# Variants of a minibinder against a Nudix hydrolase domain-containing protein

The target was a Nudix hydrolase domain-containing protein.

Target sequence: MTAWAAGGPVPRAAPVPYDGARAAKGEVQVGYVGSYVWSLRRVVGSRLLLVPGAQVLLRDDEGRVLFQQRADSGVWELPAGACEEDGDFADAAVRELAEETGLRVDRADLTAFGSLSDPGVHTLTYPNGDVTHCFALCFTAGRWSGELSPDRDEVVRAAFHGIDDPPRPLHPPTSAVLAMFREYRATGRFQAR

Starting binder sequence: SELEEFLREFRELRQYLEDLVEEKGGRLSKEDVEELMRRARELYEKYVEDDDDDGSTEDDDEMENKMYRLWRFMAYYNQMAAAQ

Predicted structure:
């Protein structure tokens, strides 16, 4: 199970290079079924999985942060997603931002500000018994391009909000990431939780 | 159809979750979370798990994808409630 929004369109059989333009147009959002985590669940069942992923705290010129509202729950969060077999954290960050919001960021403009892996915050037990411990590398970026074009099947809307006035209801792990970013901004130090 | 009936029940559960989180300011009680998890499991069992064929259809895949995404948000609330 991906602990994030649906992963990229990519294949079990043959990886496909990331194409931000296709993702920005809402093409192919492979959800949980067919994902790397899904394939593992078919073999190991509900055993604990350690799942790496990335989140993106995208800033505008006024210092506001981009949030997205999930269609399936109505809850707000940051763009995020699991890593794929052939990509690193930055690849996941760039891909998930484009797929979910239509916005593009050069990986050179990403700054890693923290990681969230605290099992008390980021370990999920699902109703069917599946257990996933998520390891998220959190990036921020202030330079991006494209037009905000949420993938309406997964994201009802996306909007910039002040970091101290996030939209509600907010995904609880996202609250932790915002607190980490506030501390990073105040101290300049990478935040690990 | 089965998919249409699932989608209706799914949207009802999603709406219930959204209303509850909004009412409670994002701080669900343990009892709230337990009820949500129970209802989510029942919906999954009714439409996704009880179809025992080993092959998936596109409808079965869609139902499973939607359930798992909703479960992710419920599981986070469950995690946060337990940490209180």
């Amino acid at each position: 199970m991906t602990a994030w929004a649906a992963g990229g369109p990519v294949p079990r059989a043959a990886p496909v290079p990331y194409d931000g333009a296709r993702a920005a147009k809402g093409e192919v959002q492979v959800g949980y079924v067919g994902s790397y985590v899904w394939s593992l669940r078919r073999v190991v069942g509900s055993r604990l999985l350690l799942v790496p992923g990335a989140q993106v705290l995208l800033r505008d010129d006024e210092g506001r942060v981009l949030f997205q509202q999930r269609a399936d729950s109505g809850v707000w969060e940051l763009p995020a997603g699991a890593c794929e077999e052939d990509g690193d954290f930055a690849d996941a960050a760039v891909r998930e931002l484009a797929e979910e919001t239509g916005l593009r960021v050069d990986r050179a403009d990403l700054t890693a500000f923290g990681s969230l892996s605290d099992p008390g915050v980021h370990t999920l037990t699902y109703p069917n018994g599946d257990v996933t411990h998520c390891f998220a590398l959190c990036f921020t970026a202030g330079r991006w391009s494209g037009e905000l074009s949420p993938d309406r099947d997964e994201v009802v809307r996306a909007a910039f909000h002040g970091i101290d006035d996030p939209p509600r209801p907010l995904h609880p792990p996202t609250s932790a990431v915002l607190a980490m970013f506030r501390e990073y901004r105040a101290t300049g130090r990478f935040q690990a939780r | 159809s089965e998919l249409e009936e699932f989608l209706r029940e799914f949207r009802e559960l999603r709406q219930y979750l959204e209303d509850l989180v909004e009412e409670k300011g994002g701080r669900l009680s343990k009892e709230d979370v337990e009820e949500l998890m129970r209802r989510a499991r029942e919906l999954y069992e009714k439409y996704v798990e009880d179809d025992d064929d080993d092959g998936s259809t596109e409808d079965d895949d869609e139902m499973e994808n939607k359930m798992y995404r909703l479960w992710r948000f419920m599981a986070y609330y469950n995690q946060m409630a337990a940490a209180q």

All structures and binding outcomes described here were computed rather than measured.

## 1. N65A

Asn65, on the binder's third helix, touched target Gly31 and Val33 and hydrogen-bonded to the backbone of Tyr32 and Val33. With alanine there, computed binding went down relative to the starting design. No reliable complex emerged, possibly because a methyl group could not replace those anchoring bonds.

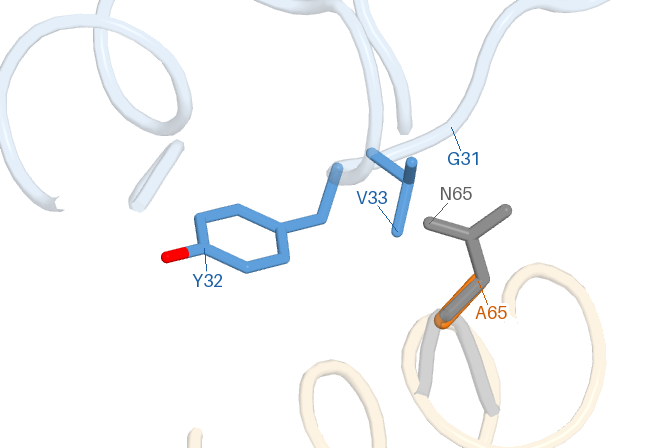
N65A overlaid on the earlier pose, with the old side chain gray, the new one orange, and target Gly31, Tyr32 and Val33 blue. These views use one predicted model apiece and draw its polar contacts as dashes; the description keeps to bonds found in a majority of the models.

## 2. R14K

In the binder's first helix, Arg14 hydrogen-bonded to the backbone of target Ala71 and lay against Asp72 and Ser73. Lysine was predicted to be harmless but was not adopted. It preserved the Ala71 bond and Asp72 contact, which apparently sufficed.

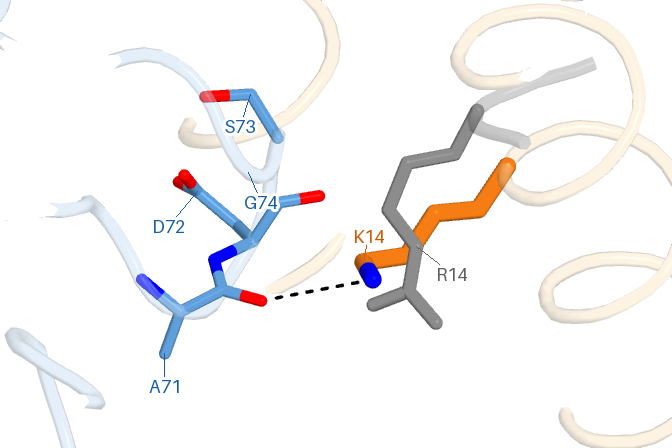
R14K beside target Ala71, Asp72 and Ser73.

## 3. M80G

Met80, late in the binder's third helix, rested on target Pro172. The glycine variant came out behind in the prediction and could not be placed with confidence. Glycine removes the nonpolar side chain and tends to loosen helices, and either effect could have contributed.

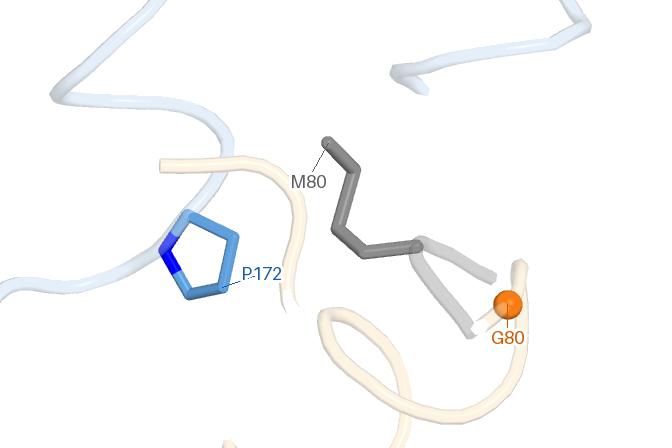
M80G overlaid on the earlier pose, near target Pro172.

## 4. Y68D

The binder's Tyr68, also in the third helix, packed against target Tyr32 and Tyr126. Aspartate was predicted to be harmful. The binding geometry became uncertain, suggesting that a short, charged group was a poor partner for these aromatic rings.

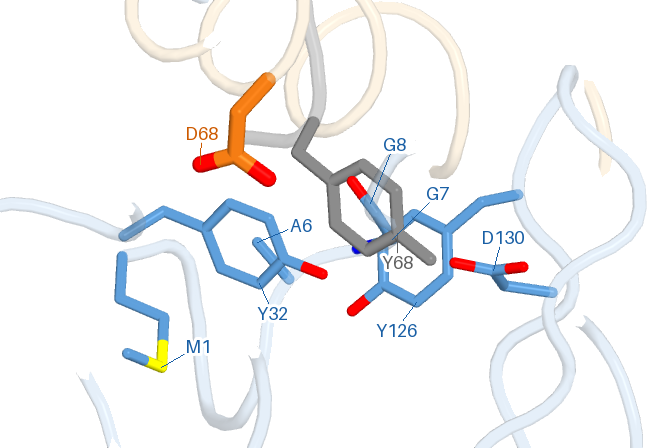
Y68D with target Tyr32, Tyr126 and Asp130.

## 5. W71M

Trp71, midway along the binder's third helix, contacted target Pro127 and Asn128. Computed binding went up sharply with methionine, and this variant became the current lead.

Met71 kept both contacts while the binder shifted and its second helix engaged further: Ala40 and Arg41 reached target Pro127, and Tyr44 reached target Asn128. The slimmer, flexible side chain probably allowed an approach that the rigid indole had obstructed.

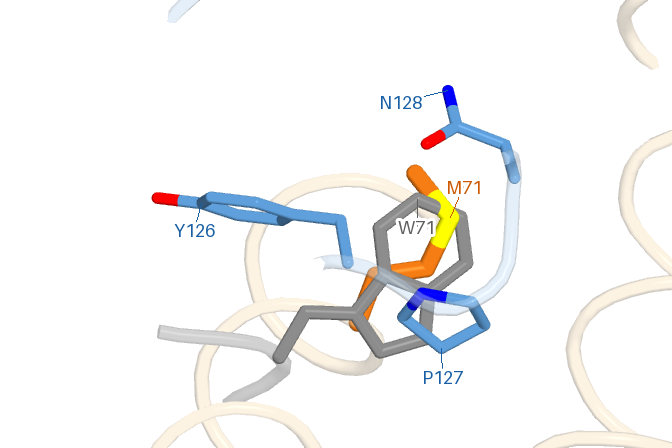
W71M beside target Tyr126, Pro127 and Asn128.

## 6. S56Y

Ser56 lay in a binder loop without lasting target contact. Tyrosine there came out behind the current lead in the prediction. It hydrogen-bonded to target Arg42, but the binder moved and its Tyr76 lost packing against target Arg70 and Val75, a cost that may have outweighed the new bond.

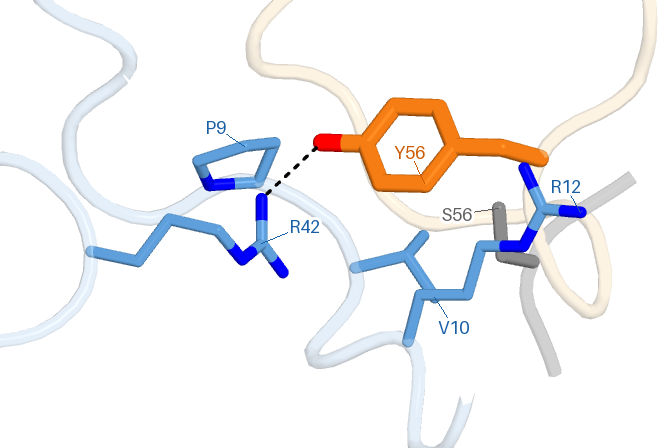
S56Y with target Pro9, Val10, Arg12 and Arg42.

## 7. Y44L

Tyr44, on the binder's second helix, leaned against target Asn128. Leucine sent computed binding down steeply. It touched target Pro127 instead, while binder Arg41, Glu64 and Arg72 lost their respective contacts with target Pro127, Tyr32 and Tyr126. The longer aromatic side chain may have helped seat both helices.

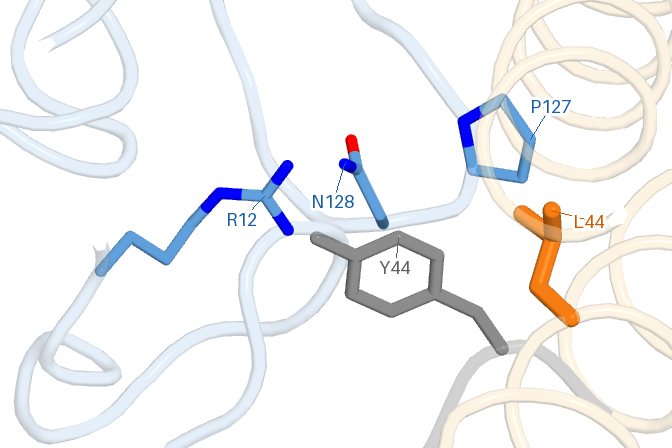
Y44L near target Pro127 and Asn128.

## 8. D52F

The binder's loop residue Asp52 had no persistent partner on the target. Replacing it with phenylalanine was predicted to be harmful. The ring found no partner either, yet the binder shifted and its Tyr76 lost packing on target Arg70 and Val75 and a hydrogen bond to Glu77. Local contacts did not explain this distant effect.

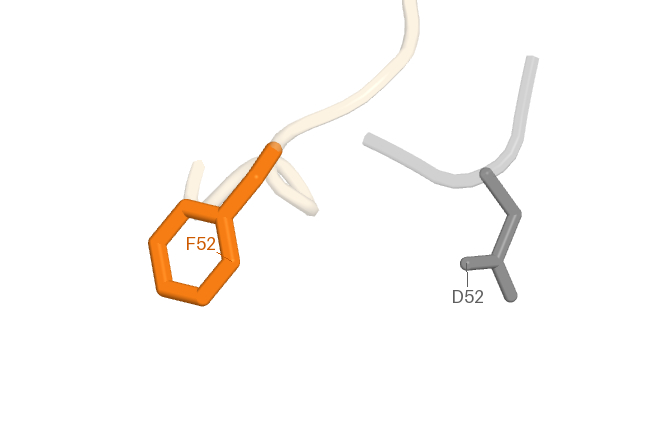
D52F with the earlier binder overlaid on the new pose and no target residue near enough to draw.

## 9. M74I

Met74, in the binder's third helix, touched target Pro127. The isoleucine variant came out ahead in the prediction, making W71M+M74I the current lead. Ile74 touched the same proline, so the contacts did not explain the gain, although a less flexible side chain might pack there at a lower entropic cost.

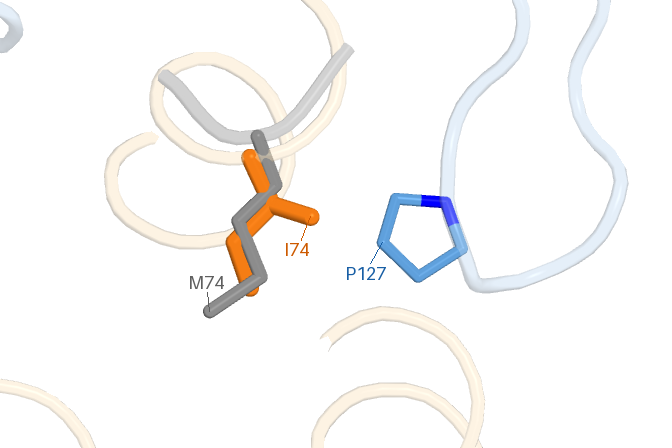
M74I beside target Pro127.

## 10. Q79L

Near the end of that helix, binder Gln79 hydrogen-bonded to target His171 and the backbone of Val121 and Thr123, and touched Pro173. Computed binding went down with leucine. It packed against target Leu124 and Pro173, but nonpolar contact apparently could not compensate for the amide's hydrogen bonds.

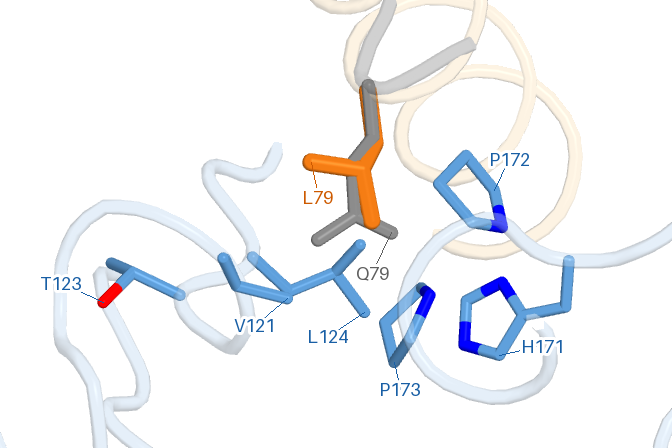
Q79L among target Val121, Thr123, Leu124, His171 and Pro173.

## 11. M37Y

Met37, on the binder's second helix, lay against target Pro127. Tyrosine left computed binding essentially unchanged and was not carried forward. It kept that contact, reached target Tyr126 and hydrogen-bonded to the Thr125 backbone. Meanwhile, binder Gln79 lost touch with target Pro173, perhaps offsetting these additions.

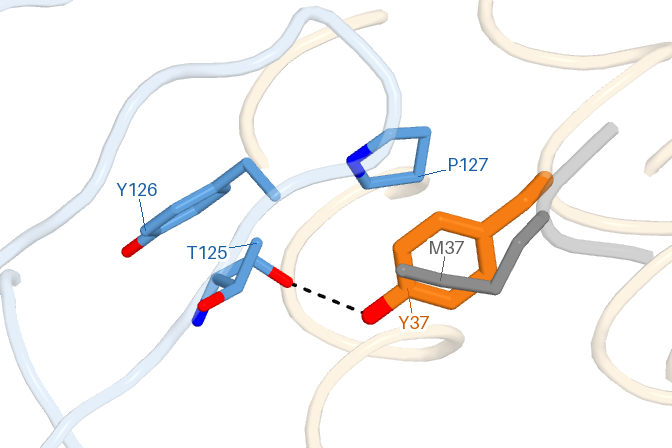
M37Y alongside target Thr125, Tyr126 and Pro127.

## 12. Y77M

From the third helix, binder Tyr77 contacted target Ser73 and Val75 and hydrogen-bonded to the Ser73 backbone. The methionine variant fell behind in the prediction. Met77 made no lasting contact, and the binder moved, its Tyr76 no longer packing against target Arg70 and Val75. The ring and hydroxyl of Tyr77 probably steadied this patch.

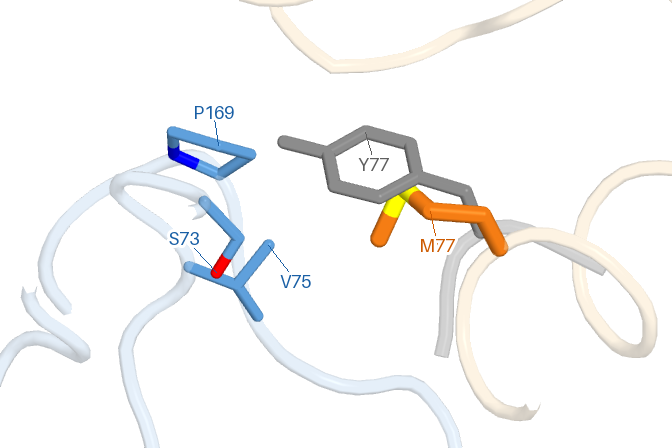
Y77M near target Ser73, Val75 and Pro169.

## 13. E64Y

Glu64, early in the binder's third helix, touched target Tyr32 and Val33. Tyrosine came out about level in the prediction, so the current lead stood. The ring additionally reached target Trp38, but binder Tyr68 lost packing against target Asp130, possibly an even trade.

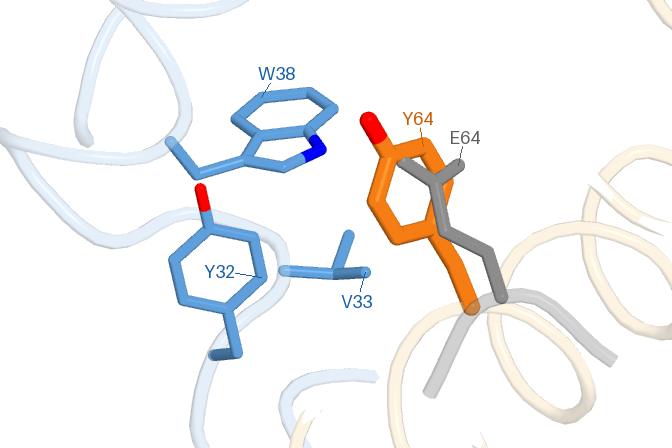
E64Y beside target Tyr32, Val33 and Trp38.

## 14. Y76F

Binder Tyr76, on the same helix, hydrogen-bonded to target Arg70 and Glu77 and nestled among Arg70, Val75, Leu124 and His171. Removing its hydroxyl was predicted to be harmful. In a shifted complex, Phe76 lay against target His122, Leu124, His171, Pro172 and Pro173, and binder Tyr77 lost its bond to target Ser73. The hydroxyl had likely held the ring in position.

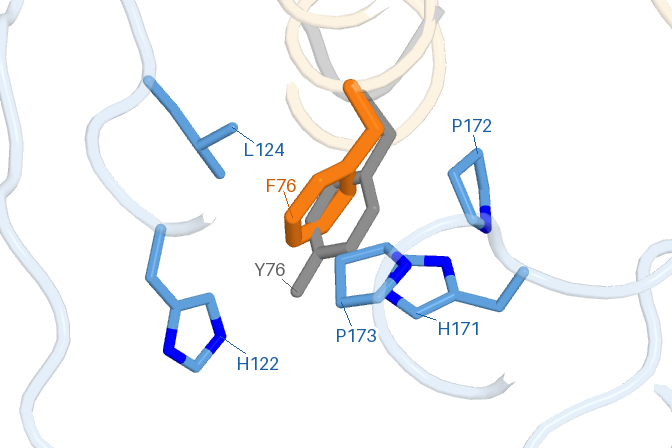
Y76F with the earlier binder overlaid on the new pose, among target His122, Leu124, His171, Pro172 and Pro173.

## 15. A75K

Ala75, in the binder's third helix, sat against target Leu124. With lysine, computed binding went down by a wide margin. No dependable pose was obtained, plausibly because a long, charged side chain could not fit against this nonpolar surface.

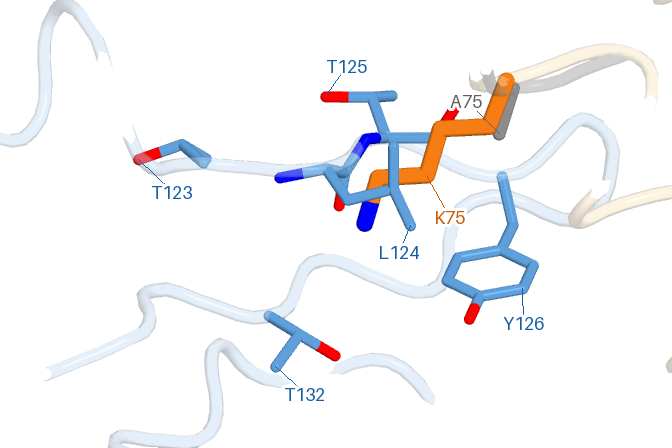
A75K overlaid on the earlier pose, near target Thr123, Leu124, Thr125 and Tyr126.

## The final design and the target's preferences

The best design overall was W71M+M74I, which came out far ahead of the starting design in the prediction.

Final binder sequence: SELEEFLREFRELRQYLEDLVEEKGGRLSKEDVEELMRRARELYEKYVEDDDDDGSTEDDDEMENKMYRLMRFIAYYNQMAAAQ

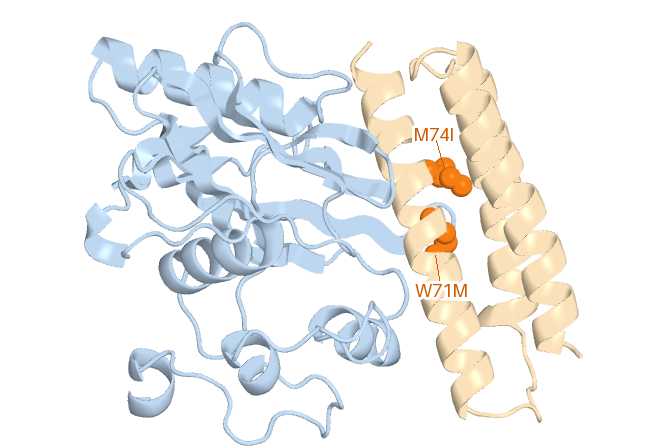
The final complex, with the target pale blue, the binder pale orange and the side chains changed by W71M+M74I as orange spheres.

The predictions favored an interface carried by the binder's third helix and supported by its second. Around target Pro127 and Asn128, they preferred binder Met71 to tryptophan, Ile74 to methionine and Tyr44 to leucine. Elsewhere, they favored a small Ala75 against target Leu124, an aromatic Tyr68 against target Tyr32 and Tyr126, and a nonpolar Met80 on target Pro172. The binder's Asn65, Tyr76, Tyr77 and Gln79 supplied hydrogen bonds, often to the target backbone, and each outranked its nonpolar replacement.

Binder positions 14, 37 and 64 tolerated the edits tried, without predicted benefit. The models argued against stripping hydrogen-bonding groups from the third helix, placing a long, charged residue at 75, or introducing aromatic rings at loop positions 52 and 56.